# Substitutions in a minibinder against a short chain dehydrogenase

A single phenylalanine supplied the only aromatic side chain in the site examined on the target, a bacterial short chain dehydrogenase. Aliphatic and charged residues from helices, strands and loops made up most of the rest. All structures and binding effects were computed, not measured, and may be mistaken.

Target sequence: MRDPASVAAAIKRAKEKEGRIDILVNNAGVCRLGSFLDMSDEDRDFHIDINIKGVWNVTKAVLPEMIARKDGRIVMMSSVTGDMVADPGETAYALTKAAIVGLTKSLAVEYAQSGIRVNAICPGYVRTPMAESIARQSNPEDPESVLTEMAKAIPMRRLARSAGSRRTGGLPRIG

Starting 75-residue minibinder: MSENPKRVAVIVVNVSFEDPTDEDFEALVEEAVEIYKELAREDGEELAEVIVIFLAYENEDGVIELREYRERLEQ

In silico complex, binder last:
């Protein structure tokens, strides 16, 4: 999702074919493990390009139509596996998670009066190809044990309590 | 008035592992649909009639490819 033209073209085709987009779910949680000092600039930029710029580009592609209709919902997923924050080597990923929370809060405030809800969510554990890949990297001889521990340790949570629906009644809050 | 579906959800998923198989893509689509359904259930919202899923991955040439899937859901 580093190519804005490719993302914009895909969203445009979906809008033309379906006539509208009411809900966007950005599930862009990639993580390459690596210690902070050993992580290459390329791997750092991989996280930024996908987890931040990719999310930005997709969101920008849908938002004008939602604003015109005064109705839309955008969900920013923080992590598919329910979380990588328990393991060393997640600094780049954690950085991009914080950026997505900031983006969520900013968009929620800016477009609340346009009828747009923007939230950031950390889903609970779900067995996914990404979770299986991480499990194989962590314990090649018994990846199932890693998946079992991930399922016990990572309940579904909302990572941010934003003013995603409205600004009435108070200031945005970090949840 | 448009004759298109009333509500449409788009889910964008990045594939972060190498050499995904057709089975991997199918699993990612199923996961995306289930995540969407759970989000709708938690918010007490009706499901969109159509879900479009884009799976984005980098091919051997370093080019981002998208695979598009469409699901029609019962209300």
């Amino acid at each position: 999702m580093r190519d804005p033209a490719s993302v914009a073209a895909a969203i445009k085709r979906a809008k033309e074919k379906e006539g509208r987009i009411d809900i966007l779910v950005n599930n862009a949680g990639v993580c390459r493990l690596g210690s902070f000092l050993d992580m290459s600039d390329e791997d750092r930029d991989f996280h930024i390009d996908i987890n931040i710029k990719g999310v930005w580009n997709v969101t920008k592609a849908v938002l004008p139509e939602m604003i015109a209709r005064k109705d839309g919902r955008i969900v920013m997923m923080s992590s598919v596996t329910g979380d990588m924050v328990a393991d060393p080597g997640e600094t780049a990923y954690a950085l991009t998670k914080a950026a997505i929370v900031g983006l969520t809060k900013s968009l929620a405030v800016e477009y609340a009066q346009s009828g747009i809800r923007v939230n950031a969510i950390c889903p609970g554990y779900v067995r996914t190809p990404m979770a299986e890949s991480i499990a194989r990297q962590s314990n090649p001889e018994d990846p199932e044990s890693v998946l079992t521990e991930m399922a016990k340790a990572i309940p579904m949570r909302r990572l941010a309590r934003s003013a995603g629906s409205r600004r009435t009644g108070g200031l945005p809050r970090i949840g | 008035m448009s004759e298109n579906p009333k509500r449409v959800a788009v889910i964008v998923v990045n594939v972060s592992f190498e050499d995904p198989t057709d089975e991997d893509f199918e699993a990612l689509v199923e996961e995306a649909v289930e995540i969407y359904k759970e989000l709708a259930r938690e918010d007490g919202e009706e499901l969109a009639e159509v879900i479009v899923i884009f799976l984005a991955y980098e091919n051997e040439d370093g080019v981002i490819e998208l695979r598009e899937y469409r699901e029609r859901l019962e209300q």

The binder's first strand initially paired with the target backbone from Asp22 to Asn27, and its helix lay across neighboring side chains. Each design was compared with the parent sequence, meaning the best one obtained up to that point. All substitutions were in the binder.

## V12N and N14W

The V12N/N14W variant's predicted affinity for the target increased. On the first strand, Asn12 kept its backbone pairing but lost valine's contact with target Val58. Trp14 retained contacts with target Ala28, Val30 and Ile50 and also reached Phe46. Its large ring probably suited this nonpolar patch, although neither substitution was tested alone. This design became the parent sequence.

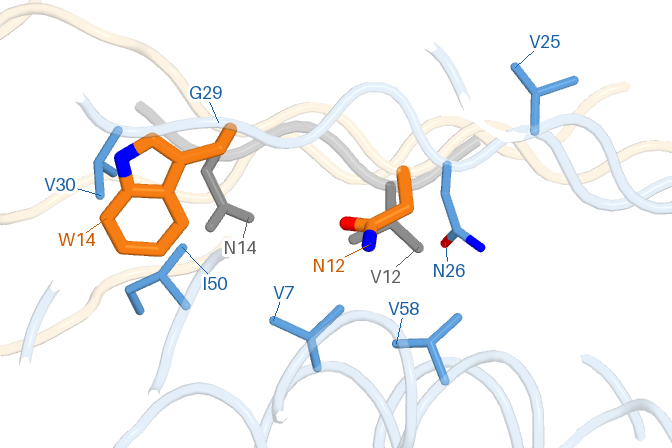
V12N and N14W near target Val25, Val30, Ile50 and Val58, with old side chains gray, new ones orange and target residues blue. Here and below, any dashes link polar atoms that lie close in one sampled model; the text goes by what most predictions agree on, which may be fewer bonds.

## V10I, N12D and V13Y

V10I, N12D and V13Y were evaluated together, and the predicted effect on binding was favorable. Ile10, like valine, lay against target Ile21 and Leu24, while Tyr13 only grazed the target. In a shifted pose, the Asp12 side chain formed hydrogen bonds to the backbone of target Asn27 and Ala28, which asparagine had not. A short carboxylate is well suited to accepting such bonds and may have contributed. All three substitutions were carried forward.

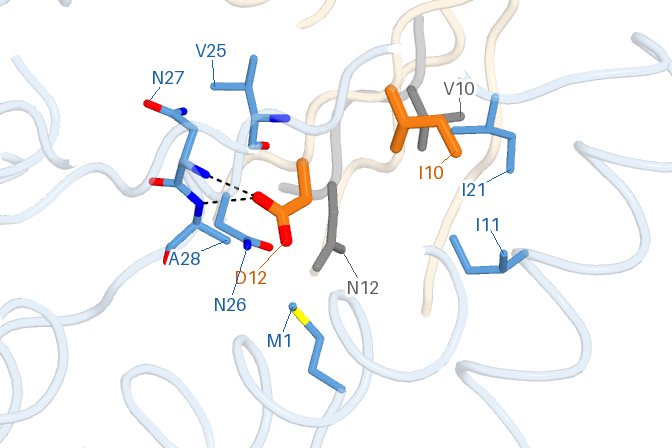
N12D and V10I beside target Ile21, Val25, Asn27 and Ala28.

## I35K and E45D

Relative to the parent sequence, I35K with E45D weakened the predicted association. Helix position 35 made only marginal contact as either residue. In the following loop, Glu45 had formed a salt bridge with target Arg117, whereas the shorter Asp45 paired with Arg73. Either the change of partner or the new charge on the helix could have been responsible.

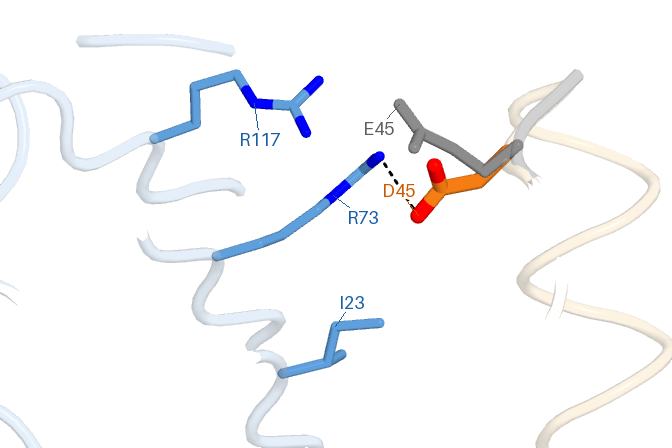
E45D with target Ile23, Arg73 and Arg117.

## V8T and E31Q

The V8T/E31Q variant's computed affinity was essentially maintained. Threonine, branched like valine, preserved the strand pairing and the contact with target Glu18, and replaced packing against Arg20 with a hydrogen bond to its backbone. Binder Lys6 lost its backbone bond to Arg20, and helix position 31 had no stable contact before or after. The parent sequence was retained.

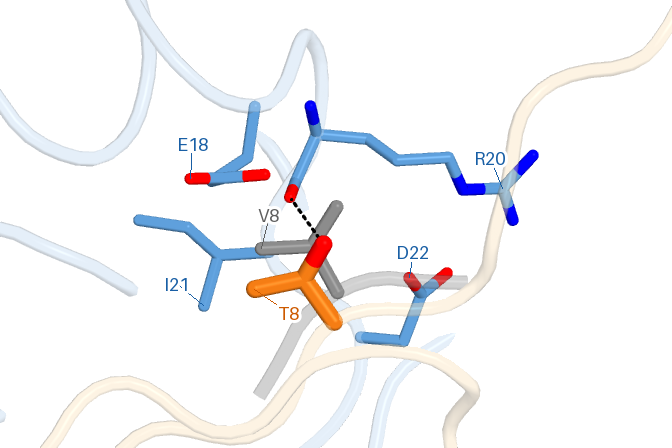
V8T among target Glu18, Arg20, Ile21 and Asp22.

## K6L and E58H

The predicted effect of K6L with E58H was strongly unfavorable. Leu6 lacked the backbone bond to target Arg20, and His58, on the second strand, lost the salt bridge to target Arg32. The pose shifted, drawing binder Leu39 away from target Val25 and Ile121. Because the Lys6 bond had disappeared harmlessly in the preceding design, its loss alone was an unlikely explanation.

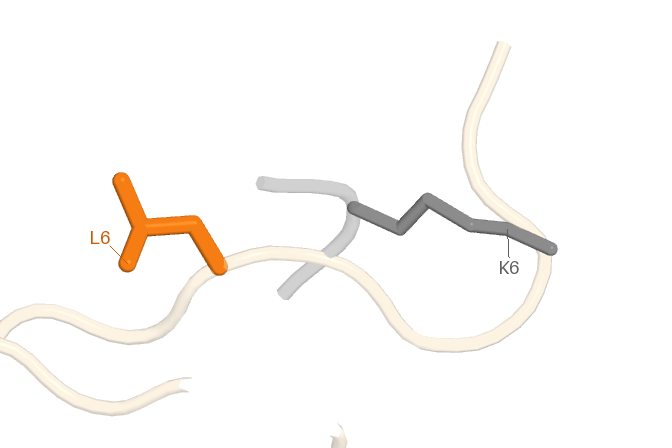
K6L, with the old binder laid onto the new pose and no target residue near enough to draw.

## A9I, D12N and Y36V

Together, A9I, D12N and Y36V greatly weakened the modelled association. Ile9 still contacted target Ile23, but the smaller Val36 on the helix no longer reached it. Asn12 kept backbone pairing without aspartate's side-chain bonds to the target loop, and the pose moved. Asparagine had been present in an earlier parent sequence, so the changes around Ile23 may have added to the damage.

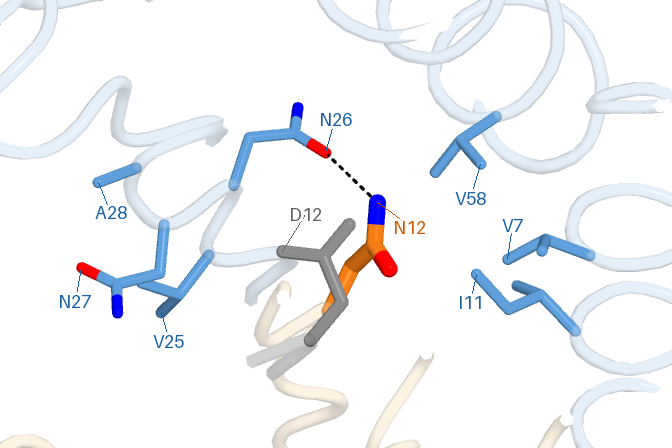
D12N beside target Val25, Asn26, Asn27 and Ala28.

## V8A, W14F and E38P

The predicted affinity of the V8A/W14F/E38P variant decreased sharply. In an altered pose, Ala8 lost its pairing with target Asp22 and Ile23, and Phe14 left the patch around Val30, Phe46 and Ile50. Position 38 had no stable contact as either residue, but proline may have distorted the helix. The three effects could not be separated.

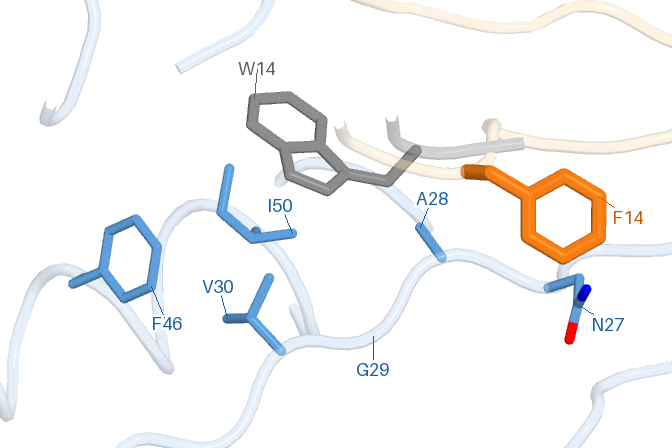
W14F with target Ala28, Val30, Phe46 and Ile50.

## E3S, V8T and E31Q

E3S, V8T and E31Q were jointly predicted to be neutral. Thr8 again kept the strand pairing and bonded to the backbone of target Arg20, while Gln31 only brushed target Thr128 and Pro129. Position 3 made no lasting contact as either residue, and comparison with V8T/E31Q suggested that serine there mattered little. None of these substitutions was adopted.

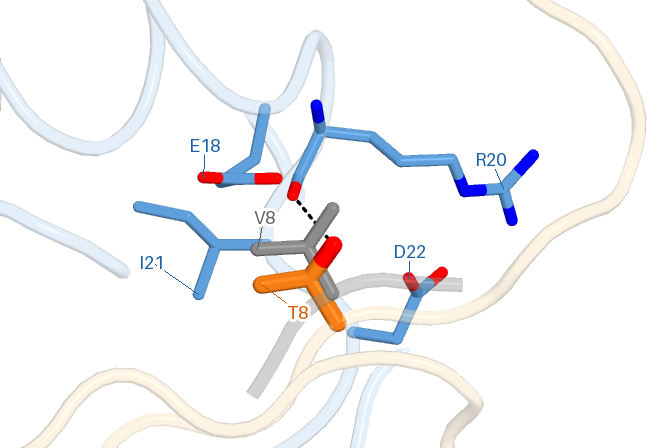
V8T next to target Glu18, Arg20 and Asp22.

## P5N, I10M and G62W

Relative to the parent sequence, P5N, I10M and G62W markedly weakened the predicted association. Asn5 lost proline's contact with target Glu18. Met10 lost both the packing against target Ile21 and Leu24 and the backbone pairing, possibly because methionine favors strands less than isoleucine does. Trp62, on the third strand, gained contacts with target Met1, Arg2 and Ile50 in a shifted pose, while binder Trp14 lost Ile50. The added bulk may have competed for that surface.

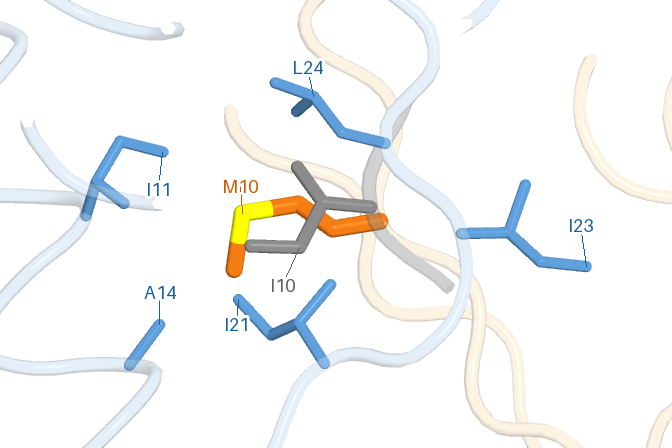
I10M near target Ile11, Ile21, Ile23 and Leu24.

## N4K, Y13D and E31F

The N4K/Y13D/E31F variant's modelled affinity decreased. Asp13 gained a hydrogen bond to target Asn27, and Phe31 reached target Arg161, where glutamate had made no stable contact. However, Lys4 lost asparagine's contacts with target Glu18 and Gly19, the pose shifted, and binder Ile11 no longer rested on Asn27. The new contacts apparently did not offset this rearrangement.

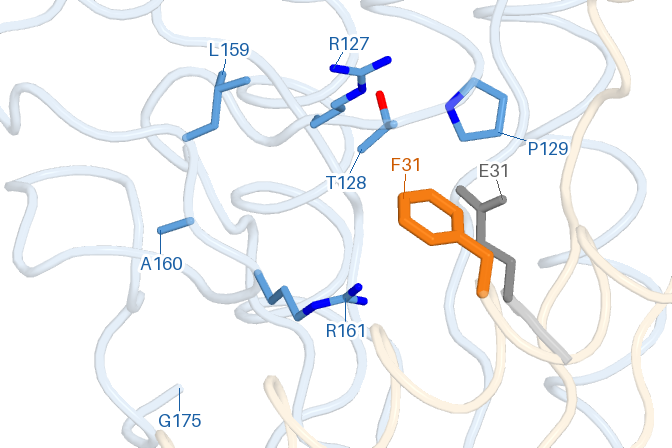
E31F near target Thr128, Pro129 and Arg161.

## N4H and D12M

N4H with D12M was computed to be unfavorable for binding. His4 preserved the contacts with target Glu18 and Gly19. Met12 lay against target Val7 and Ile11 but could not reproduce aspartate's side-chain hydrogen bonds, and in the shifted pose binder Trp14 lost target Phe46. This suggested that polar anchoring at position 12 was worth more than added nonpolar contact.

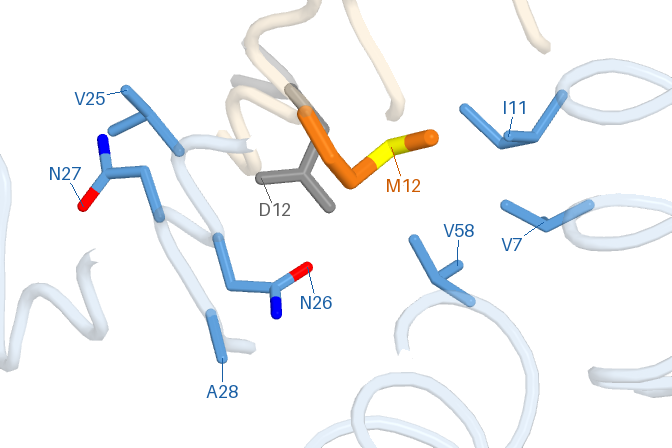
D12M with target Val7, Ile11, Asn27 and Ala28.

## N4K, V8F and V50A

The combination of N4K, V8F and V50A greatly weakened the predicted association. Lys4 again lost contact with the target, and Ala50 gave up a marginal contact with target Glu18. Phe8 moved onto target Ile23 and Val25 and lost its backbone bonds, while binder Ala9 paired with Ile23 instead. The ring may have been too large for valine's place, forcing the strand out of register.

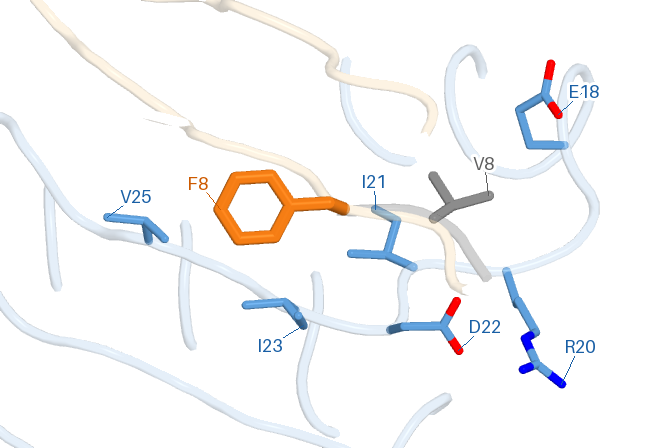
V8F with target Glu18, Arg20, Ile23 and Val25.

## R7K and A27M

The R7K/A27M variant's predicted affinity remained about the same. Lys7 kept the positive charge and settled against target Asp22 and Ile23, which arginine had only skimmed. Helix position 27 had no stable contact as either residue, consistent with the lack of effect. The parent sequence was kept.

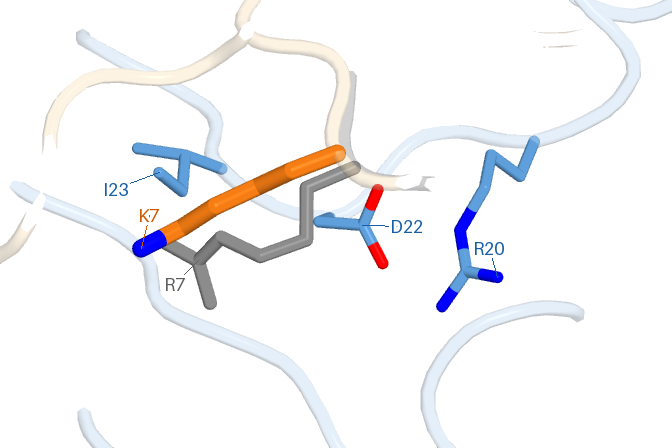
R7K beside target Arg20, Asp22 and Ile23.

## P5G and S16G

The computed effect of P5G with S16G, both in loops, was neutral. Gly5 lost proline's contact with target Glu18, and position 16 had no stable contact before or after. The Pro5 contact therefore appeared dispensable, and neither glycine was carried forward.

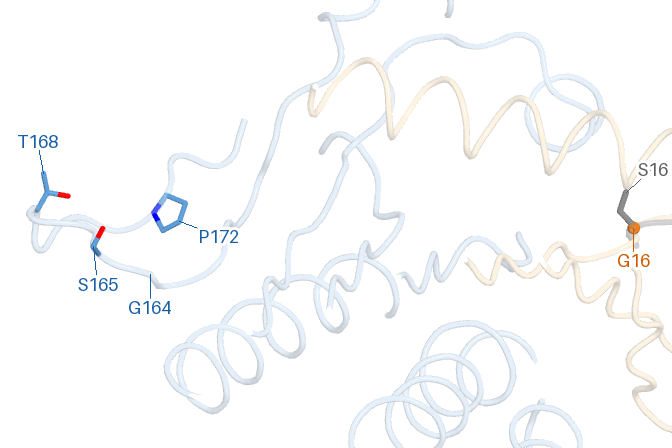
S16G with target Gly164, Ser165, Thr168 and Pro172.

## V8I, E42A and E68A

V8I, E42A and E68A together severely weakened the predicted association. The variant could not be placed reliably on the target, so its contacts could not explain the result. Val8 had lain within the paired strand, against target Glu18 and Arg20, whereas Glu42 on the helix and Glu68 on the third strand had made little or no contact. Crowding by isoleucine and the loss of two negative charges were both possible causes.

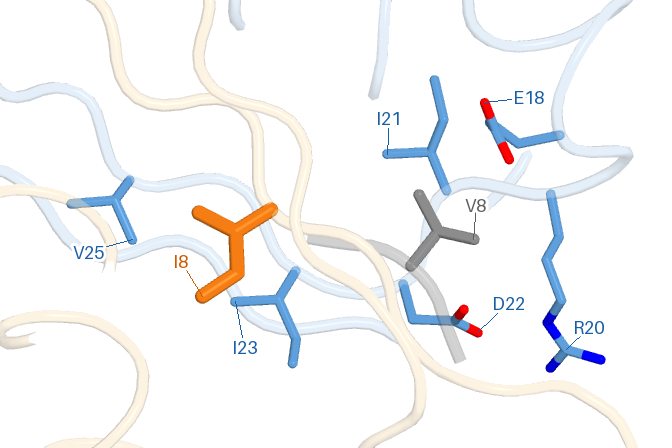
V8I, with the variant laid onto the earlier design's pose, near target Glu18, Arg20, Asp22 and Ile23.

## Resulting design and preferences of the target

The best design overall came from the second round and differed from the start by V10I, V12D, V13Y and N14W. It was predicted to bind better than the starting binder, with a confidently modelled interface.

Final sequence: MSENPKRVAIIDYWVSFEDPTDEDFEALVEEAVEIYKELAREDGEELAEVIVIFLAYENEDGVIELREYRERLEQ

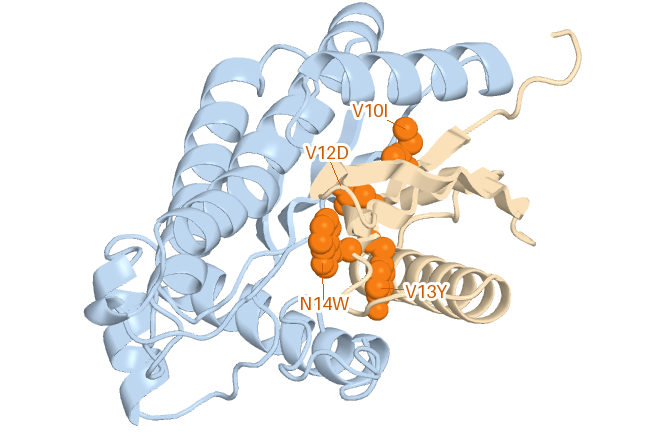
The whole final complex, with the target pale blue, the binder pale orange and side chains that differ from the start as orange spheres.

The predictions favored a binder strand held in register along target Asp22 to Ala28. Its preferred side chains were a small branched valine or threonine at position 8, isoleucine at 10 against target Ile21 and Leu24, aspartate at 12 to bond with the target loop backbone, and tryptophan at 14 against target Val30, Phe46 and Ile50. Around this strand, the best design placed Tyr36 and Leu39 on nonpolar target strand residues, and paired Asp43, Glu45 and Glu58 with target Arg73, Arg117 and Arg32, respectively.

Because substitutions were combined, the features to avoid were less certain. The predictions disfavored designs carrying alanine or larger side chains at binder position 8, methionine at 10, replacements for Asp12, Trp14, Tyr36, Glu45 or Glu58, or proline within the helix. The changes tried at peripheral positions 3, 7, 16 and 27 were tolerated but brought no predicted gain.